Antibody Fv substitutions against a Chloracidobacterium Roadblock/LAMTOR2 domain protein

The target, a Roadblock/LAMTOR2 domain-containing protein from Chloracidobacterium: MTFLELLEGILARVEGSVGIAIMGLDGLAIEQAQVPSKMELGERVALIATSHATLLRNTMRMSSDTGVGALSELTLMSDEFLLVVRLIGREYFIILALSPGGNLGRARFELRKAHLLLEREFV

The starting antibody Fv: VH: QVQLVQSGAEVKKPGSSVKVSCKASGYLFKLYEMHWVRQAPGQGLEWIGYIAPIFDESEYNQNFKDKATITADESTNTAYMELSSLRSEDTAFYFCARDEGSSDYWGQGTTVTVSS VL: DIQLTQSPSSLSASVGDRVTMSCKSSQSNDGQEDTALALAWYQQKPGKAPKLLIYWYPRLASGVPSRFSGSGSGTDFTLTISSLQPEDIATYYCHQAKFPPTFGGGTKLEIK

The two are predicted to dock like this:
Amino acid sequence: MTFLELLEGILARVEGSVGIAIMGLDGLAIEQAQVPSKMELGERVALIATSHATLLRNTMRMSSDTGVGALSELTLMSDEFLLVVRLIGREYFIILALSPGGNLGRARFELRKAHLLLEREFV
Amino acid sequence: QVQLVQSGAEVKKPGSSVKVSCKASGYLFKLYEMHWVRQAPGQGLEWIGYIAPIFDESEYNQNFKDKATITADESTNTAYMELSSLRSEDTAFYFCARDEGSSDYWGQGTTVTVSS
Amino acid sequence: DIQLTQSPSSLSASVGDRVTMSCKSSQSNDGQEDTALALAWYQQKPGKAPKLLIYWYPRLASGVPSRFSGSGSGTDFTLTISSLQPEDIATYYCHQAKFPPTFGGGTKLEIK
Repeated sequence: MTFLELLEGILARVEGSVGIAIMGLDGLAIEQAQVPSKMELGERVALIATSHATLLRNTMRMSSDTGVGALSELTLMSDEFLLVVRLIGREYFIILALSPGGNLGRARFELRKAHLLLEREFV
Repeated sequence: QVQLVQSGAEVKKPGSSVKVSCKASGYLFKLYEMHWVRQAPGQGLEWIGYIAPIFDESEYNQNFKDKATITADESTNTAYMELSSLRSEDTAFYFCARDEGSSDYWGQGTTVTVSS
Repeated sequence: DIQLTQSPSSLSASVGDRVTMSCKSSQSNDGQEDTALALAWYQQKPGKAPKLLIYWYPRLASGVPSRFSGSGSGTDFTLTISSLQPEDIATYYCHQAKFPPTFGGGTKLEIK
């Protein structure tokens, strides 16, 4: 299974999907995909993911420094997107963008599965 | 060389239960969902539910929530589906299946016959 | 839940004919969901497990002959066999992967 096939499968199964990307915390995209009928919005997901890499690094540091523990996931809710982020090891993350009203519970489940599959690839 | 091999045909009396097995090989069993699908004689395909073995989490079609129990054994790479309180309308072929991108994998099917 | 309605329920055609069959999905709550990405077509011969033909609209699965194709968008999808062959006698099901997954009722294809 390729990274693209993994990502497209997630988009197919999660209601409200717009776009998805596997990212390095350095802001570099490893792979991305978007829902064809939402191509314009989906292309913005890569930009959103790049701009959020620094936020993730800072949040990881703060969680460790304040004794909250290691960060595993983050959900951001805005007027146009629900963003579901799952950390993969220490240097990567996966981000799934949903429309408002998307199936957040299914999205979180799918990213948990993807994390375990991808962890084999980045170790 | 992904393979899903199901247990053999079963003939059962009404009110009893049956447990169908699906032994997987050729892939990392715990990382993929295993789905179960029913096909009554002369009828279409009906999704029953799935298990995600790594999380030990199952979800069901609402019509099967009180009928089917799906489990997995990671030590033997085997998924199970148990049907309880069997009735004649439970007579069907039962398939296990794993979905994977550009292809999918199905067991050969298990016939369950419920008769008095 | 997304319901899939297939038509016709049965179809009879001659070898060499162009054959089409339809799958129509119900609308989901978000109305803008791209059902095509989630849609698949299966071929099932008697006594056998289903075989994947088309996945993630309109991609052909590995080993599937090029006479099979998928078309359509939104909620209306079509499976086409450009030149029917004797080995294409089967029942054809559409399937959608959004949770919970569902199948259409099937189209039984016979040769005259």

Antibody residues are marked HC (heavy chain) or LC (light chain), and unmarked residues belong to the target. Numbering is sequential along each chain. In the starting model, the HC lay against a helical stretch from Arg106 to Arg120, which mixed positive charges with the hydrophobic Phe109, Leu116 and Leu117. The LC mainly covered the helix around Glu8 and Ala12 and the loop bearing Val35 and Ser37.

All structures and binding changes here were computed, and none was checked by experiment. Each step was made on, and compared with, the best design so far, called the baseline.

The first step was LC D34Y. LC Asp34, in CDR-L1, had rested against Val35 and Ser37 and hydrogen-bonded to the Ser37 backbone. The predicted effect was negative, and the substitution was dropped. The variant could not be placed reliably on the target, so its contacts were unknown. A tyrosine ring may have been too bulky for this spot beside the loop.

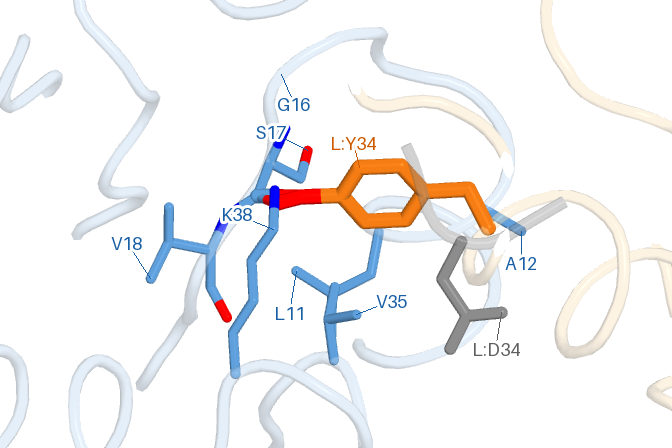
LC D34Y, with the old side chain in gray, the new one in orange, and target residues including Leu11, Gly16, Val35 and Lys38 in blue. Each close-up shows one of several predicted models, with close polar atoms joined by dashes; the text counts only contacts that most of the models share.

Step two paired HC Y32V with HC F55D. HC Tyr32 had touched Leu117, while HC Phe55, in CDR-H2, had lain across Phe109, Arg112, Lys113 and Leu116. Together they were predicted to diminish binding greatly, and neither was kept. No dependable binding geometry emerged. Aspartate might seem a natural partner for arginine and lysine, but their long carbon stems also form a greasy surface that it would cover poorly. The smaller residue at HC 32 could have contributed too.

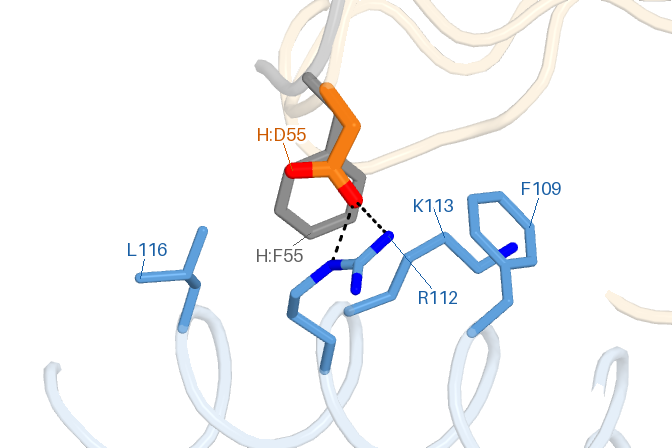
HC F55D beside target Phe109, Arg112, Lys113 and Leu116.

Next came HC E33F with LC F99K. HC Glu33, in CDR-H1, had formed salt bridges with Arg106 and Lys113 while sitting near the like-charged Glu110. LC Phe99, in CDR-L3, had leaned on Arg106. This pair was computed to be strongly unfavorable, so the baseline stood. The modelled complex was too uncertain to read, but removing an acid and adding a base around Arg106 plausibly cost more than any relief of repulsion from Glu110.

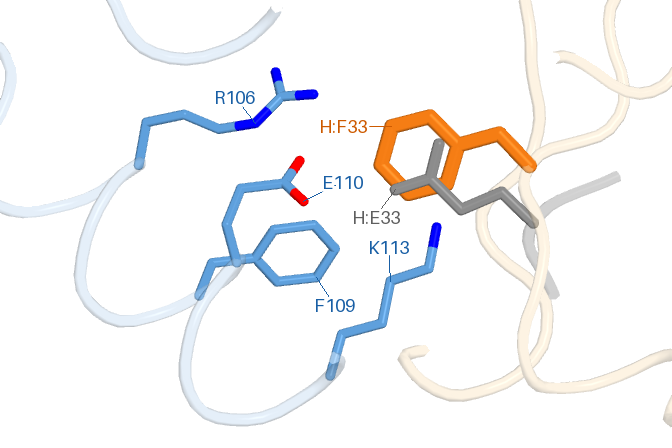
HC E33F with target Arg106, Phe109, Glu110 and Lys113.

Step four combined LC D34V and LC K98R. LC Asp34 had held the Val35 and Ser37 loop, and LC Lys98 had contacted Ala12 and hydrogen-bonded to the backbone of Leu11, Ala12 and Val14. The combination was predicted to diminish binding and was set aside. It gave no trustworthy contacts to inspect. Valine has no side-chain hydrogen bonding, and arginine presents its donors differently from lysine, so either could have been responsible.

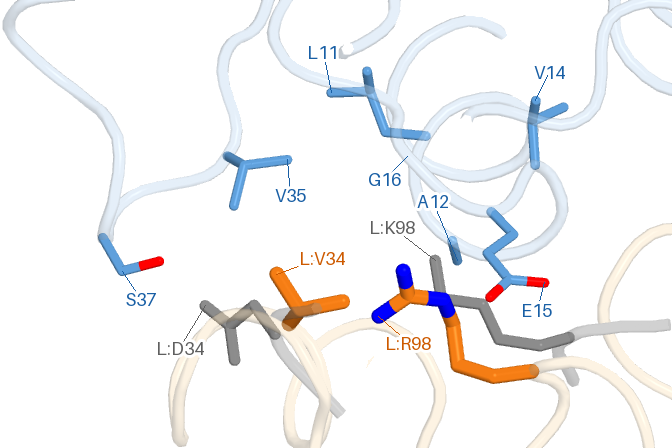
LC K98R and LC D34V among target residues including Leu11, Ala12, Val14, Val35 and Ser37.

In step five, LC D34N accompanied LC R59P. LC Asp34 had the same loop contacts, and LC Arg59, in CDR-L2, had made a salt bridge with Glu8. The predicted effect was strongly negative, leaving the starting design as the baseline. The antibody's position was unresolved. Proline cannot keep that salt bridge and also restricts the backbone, which made it the likelier cause, although the two substitutions were not separated.

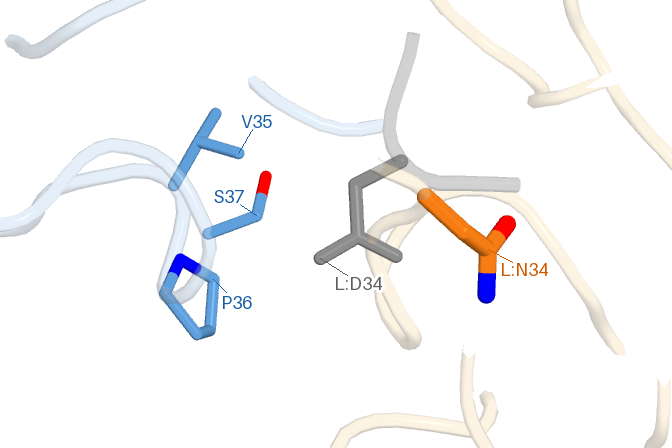
LC D34N next to target Val35, Pro36 and Ser37.

Step six tried HC Y32F and LC D30Q. HC Tyr32 had been against Leu117, and LC Asp30 had no consistent partner. Predicted binding was essentially unchanged, and the baseline was retained. HC Phe32 still met Leu117, while LC Gln30 found no lasting contact. This suggested that the tyrosine hydroxyl mattered little in this arrangement.

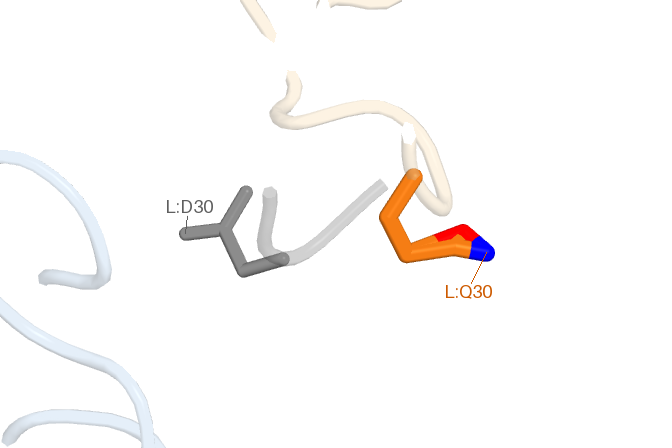
LC D30Q, with the old binder overlaid on the new pose and no target residue near enough to draw.

Step seven introduced HC L28I and LC A36S. HC Leu28, in CDR-H1, had rested on Arg120, whereas LC Ala36 had not steadily engaged the target. The pair was computed to be favorable, and both entered the baseline. HC Ile28 only grazed Arg120, and LC Ser36 still lacked a regular partner, so the contacts did not explain the gain.

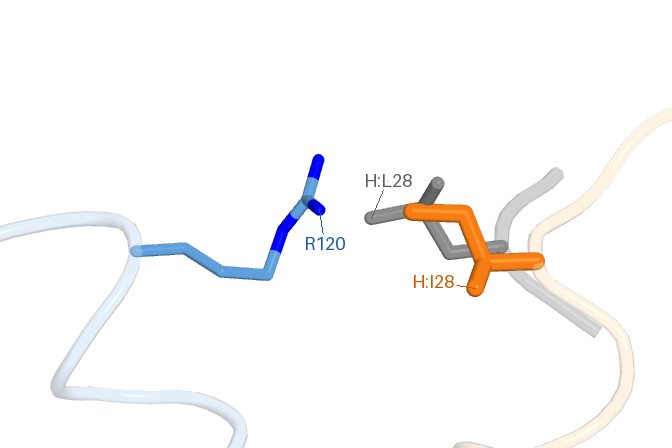
HC L28I near target Arg120.

Step eight was LC A38Q alone, at a CDR-L1 position whose methyl group had sat against Ala12. It was predicted to diminish binding sharply and was discarded. No convincing bound arrangement was found. Two alanines in contact imply a close approach, and there was probably no room for a longer, polar side chain.

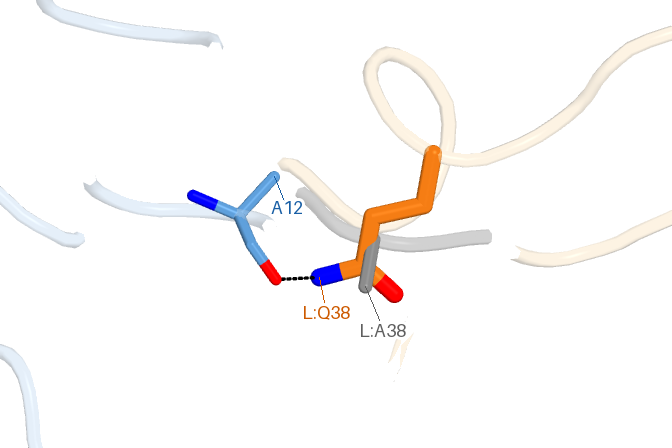
LC A38Q opposite target Ala12.

Step nine joined HC F55I with LC D34N. HC Phe55 had covered Phe109, Arg112, Lys113 and Leu116, and LC Asp34 had touched Val35 and Ser37, hydrogen-bonding to the latter. The predicted effect was positive, and both substitutions were carried forward.

HC Ile55 gave up Phe109 but kept the rest of its patch, while LC Asn34 only brushed Gly16, Ser17, Val35 and Lys38. Elsewhere, HC Ile54 reached Leu117, LC Trp56 reached Ala12, and HC Ala52 left Phe109. Arg106 traded its bonds with HC Glu33 and HC Tyr50 for a salt bridge with HC Glu59. The gain may have come from this wider resettling, and neither substitution could be credited alone. That asparagine was acceptable here added to the suspicion on LC R59P in step five.

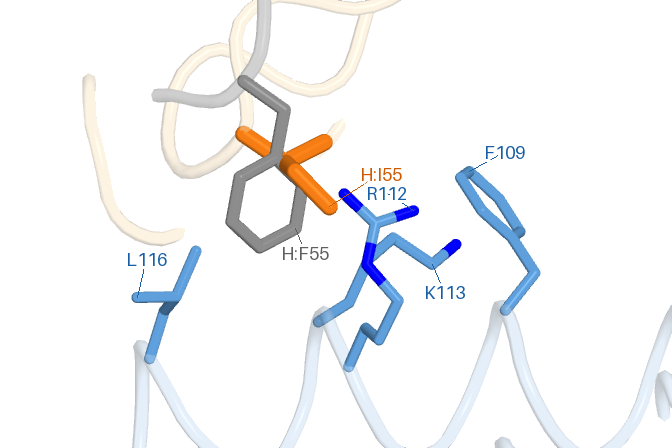
HC F55I with target Phe109, Arg112, Lys113 and Leu116, the old binder overlaid on the new pose.

Step ten, LC F99L, replaced the ring that had lain against Arg106. This was computed to be highly unfavorable, and the phenylalanine stayed. The variant's placement was unreliable. A flat aromatic face can interact with arginine's positive guanidinium group in a way leucine cannot, which may be why hydrophobicity alone was insufficient.

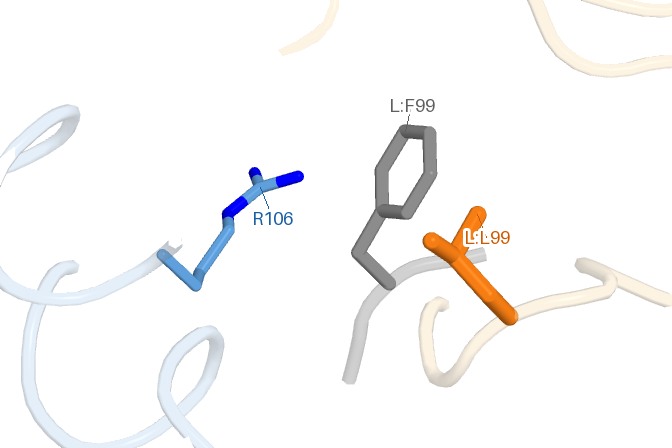
LC F99L beside target Arg106.

Step eleven made LC D30K and LC A97W. In the current baseline, LC Asp30 had touched the like-charged Glu15 and hydrogen-bonded to the Gly16 backbone, and LC Ala97 had skimmed Ala12 and Arg13. The predicted effect was negative, so neither was adopted. LC Lys30 made no persistent contact, despite having a charge complementary to Glu15, and LC Trp97 settled against Ala12. The lost hydrogen bond or the bulk of tryptophan could have outweighed that added packing.

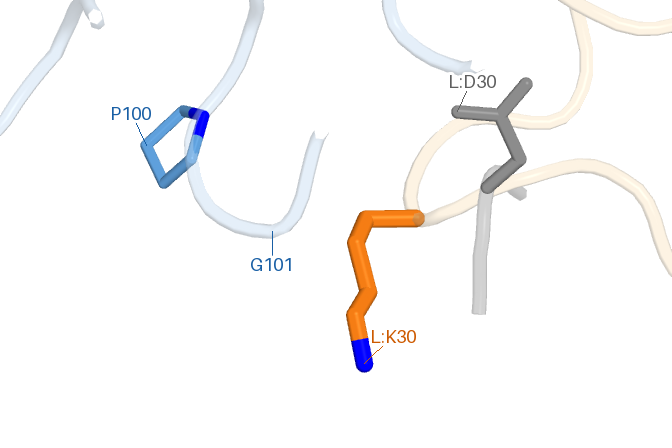
LC D30K near target Pro100 and Gly101, with the old binder superimposed on the new pose.

Step twelve coupled HC I55D to LC R59N. HC Ile55 had contacted Arg112, Lys113 and Leu116, and LC Arg59 had paired with Glu8. These substitutions were predicted to diminish binding severely and were rejected. The model settled on no clear complex. Losing both hydrophobic cover and a salt bridge would fit steps two and five, though the share due to each remained unknown.

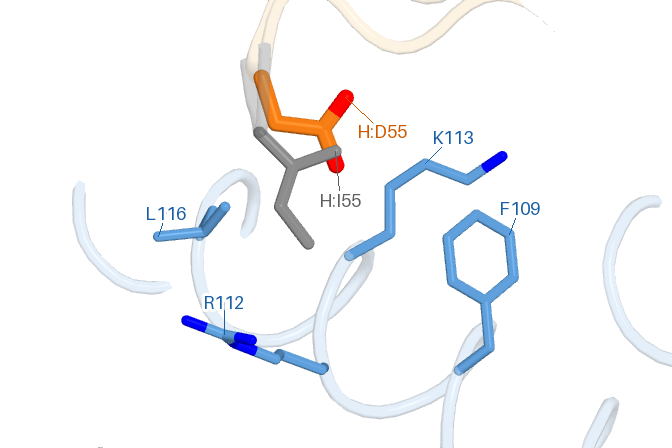
HC I55D facing target Phe109, Arg112, Lys113 and Leu116.

Step thirteen was LC K98F. LC Lys98 had hydrogen-bonded to the backbone of Leu11, Ala12 and Val14 while lying along Ala12, Arg13, Val14 and Glu15. The substitution was predicted to boost binding greatly, and it joined the baseline.

LC Phe98 covered the same stretch from Ala12 to Glu15 without the hydrogen bonds. LC Asn34 now bonded to the backbone of Leu11 and Val14, and LC Glu33 came against Lys38. LC Asp30 was no longer close to Glu15, and LC Trp56 lost Ala12. A likely reading is that the ring covered the end of the helix without the cost of burying a charge, while LC Asn34 took over backbone groups that the lysine had satisfied. If so, the benefit may have depended on the earlier LC D34N.

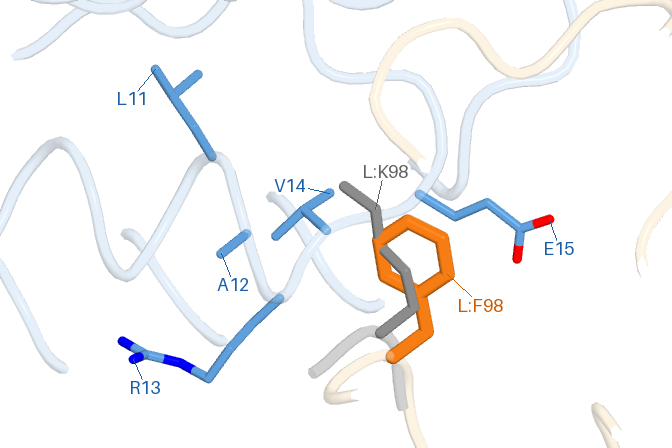
LC K98F along target Leu11, Ala12, Arg13, Val14 and Glu15.

Step fourteen changed neighbors in CDR-L1 with LC D30Y and LC G31N. Neither old residue had a stable target contact in this baseline. The computed effect was about neutral, and they were not carried forward. LC Tyr30 touched Gly101 and hydrogen-bonded to its backbone, LC Asn31 met Glu15, and HC Ile55 picked up Phe109. Perhaps the cost of ordering the loop and displacing water offset these additions.

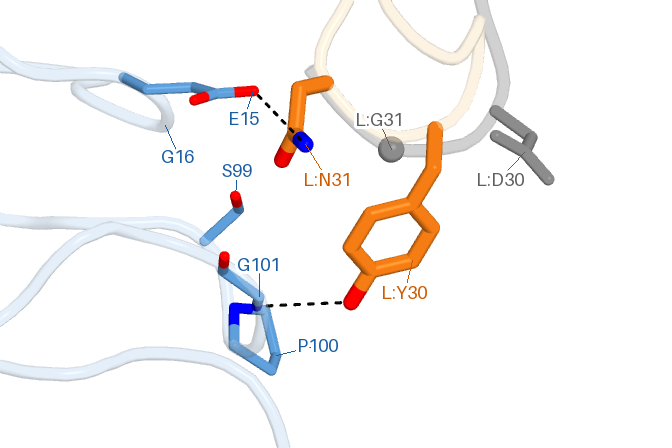
LC G31N and LC D30Y with target Glu15, Gly16, Ser99, Pro100 and Gly101.

Step fifteen was LC F99I, again at the phenylalanine resting on Arg106. Its predicted effect was strongly negative, and the baseline held. LC Ile99 still touched Arg106, HC Glu33 and HC Tyr50 regained their bonds to that arginine, and HC Ile55 reached Phe109. HC Tyr32 lost a hydrogen bond to the Met1 backbone. Those changes hardly accounted for so large a drop, but together with LC F99L the result pointed to a need for the aromatic ring.

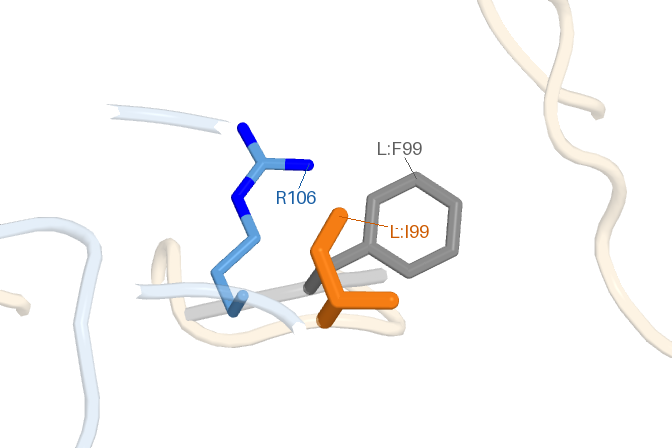
LC F99I next to target Arg106.

The best design was the one from step thirteen, carrying HC L28I and F55I plus LC D34N, A36S and K98F. It was predicted to bind far better than the starting Fv, and its interface was modelled with confidence.

Its sequence: VH: QVQLVQSGAEVKKPGSSVKVSCKASGYIFKLYEMHWVRQAPGQGLEWIGYIAPIIDESEYNQNFKDKATITADESTNTAYMELSSLRSEDTAFYFCARDEGSSDYWGQGTTVTVSS VL: DIQLTQSPSSLSASVGDRVTMSCKSSQSNDGQENTSLALAWYQQKPGKAPKLLIYWYPRLASGVPSRFSGSGSGTDFTLTISSLQPEDIATYYCHQAFFPPTFGGGTKLEIK

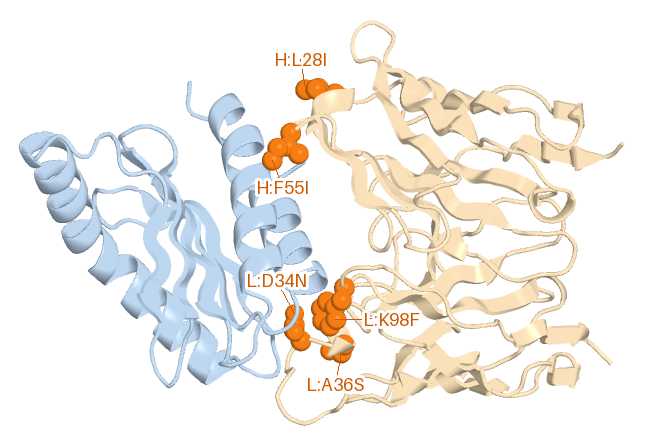
The whole final complex, with the target in pale blue, the antibody in pale orange, and side chains that differ from the start as orange spheres.

On the basic helix, the predictions favored an aromatic ring at LC 99 against Arg106 and hydrophobic side chains at HC 31, 54 and 55 around Leu116 and Leu117. Acids at HC 33, 57 and 59 paired with Lys113, Arg112 and Arg106 in the final model, though none was tested alone. On the other part of the site, the clearest preferences were phenylalanine at LC 98 over Ala12 to Glu15 and a small residue at LC 38. Less directly, the predictions supported a compact, polar asparagine at LC 34 to bond with the target backbone, and arginine at LC 59 opposite Glu8. They argued against leucine or isoleucine at LC 99, tyrosine at LC 34 and glutamine at LC 38. From paired substitutions only, they also disfavored aspartate at HC 55, even with positive target residues beside it.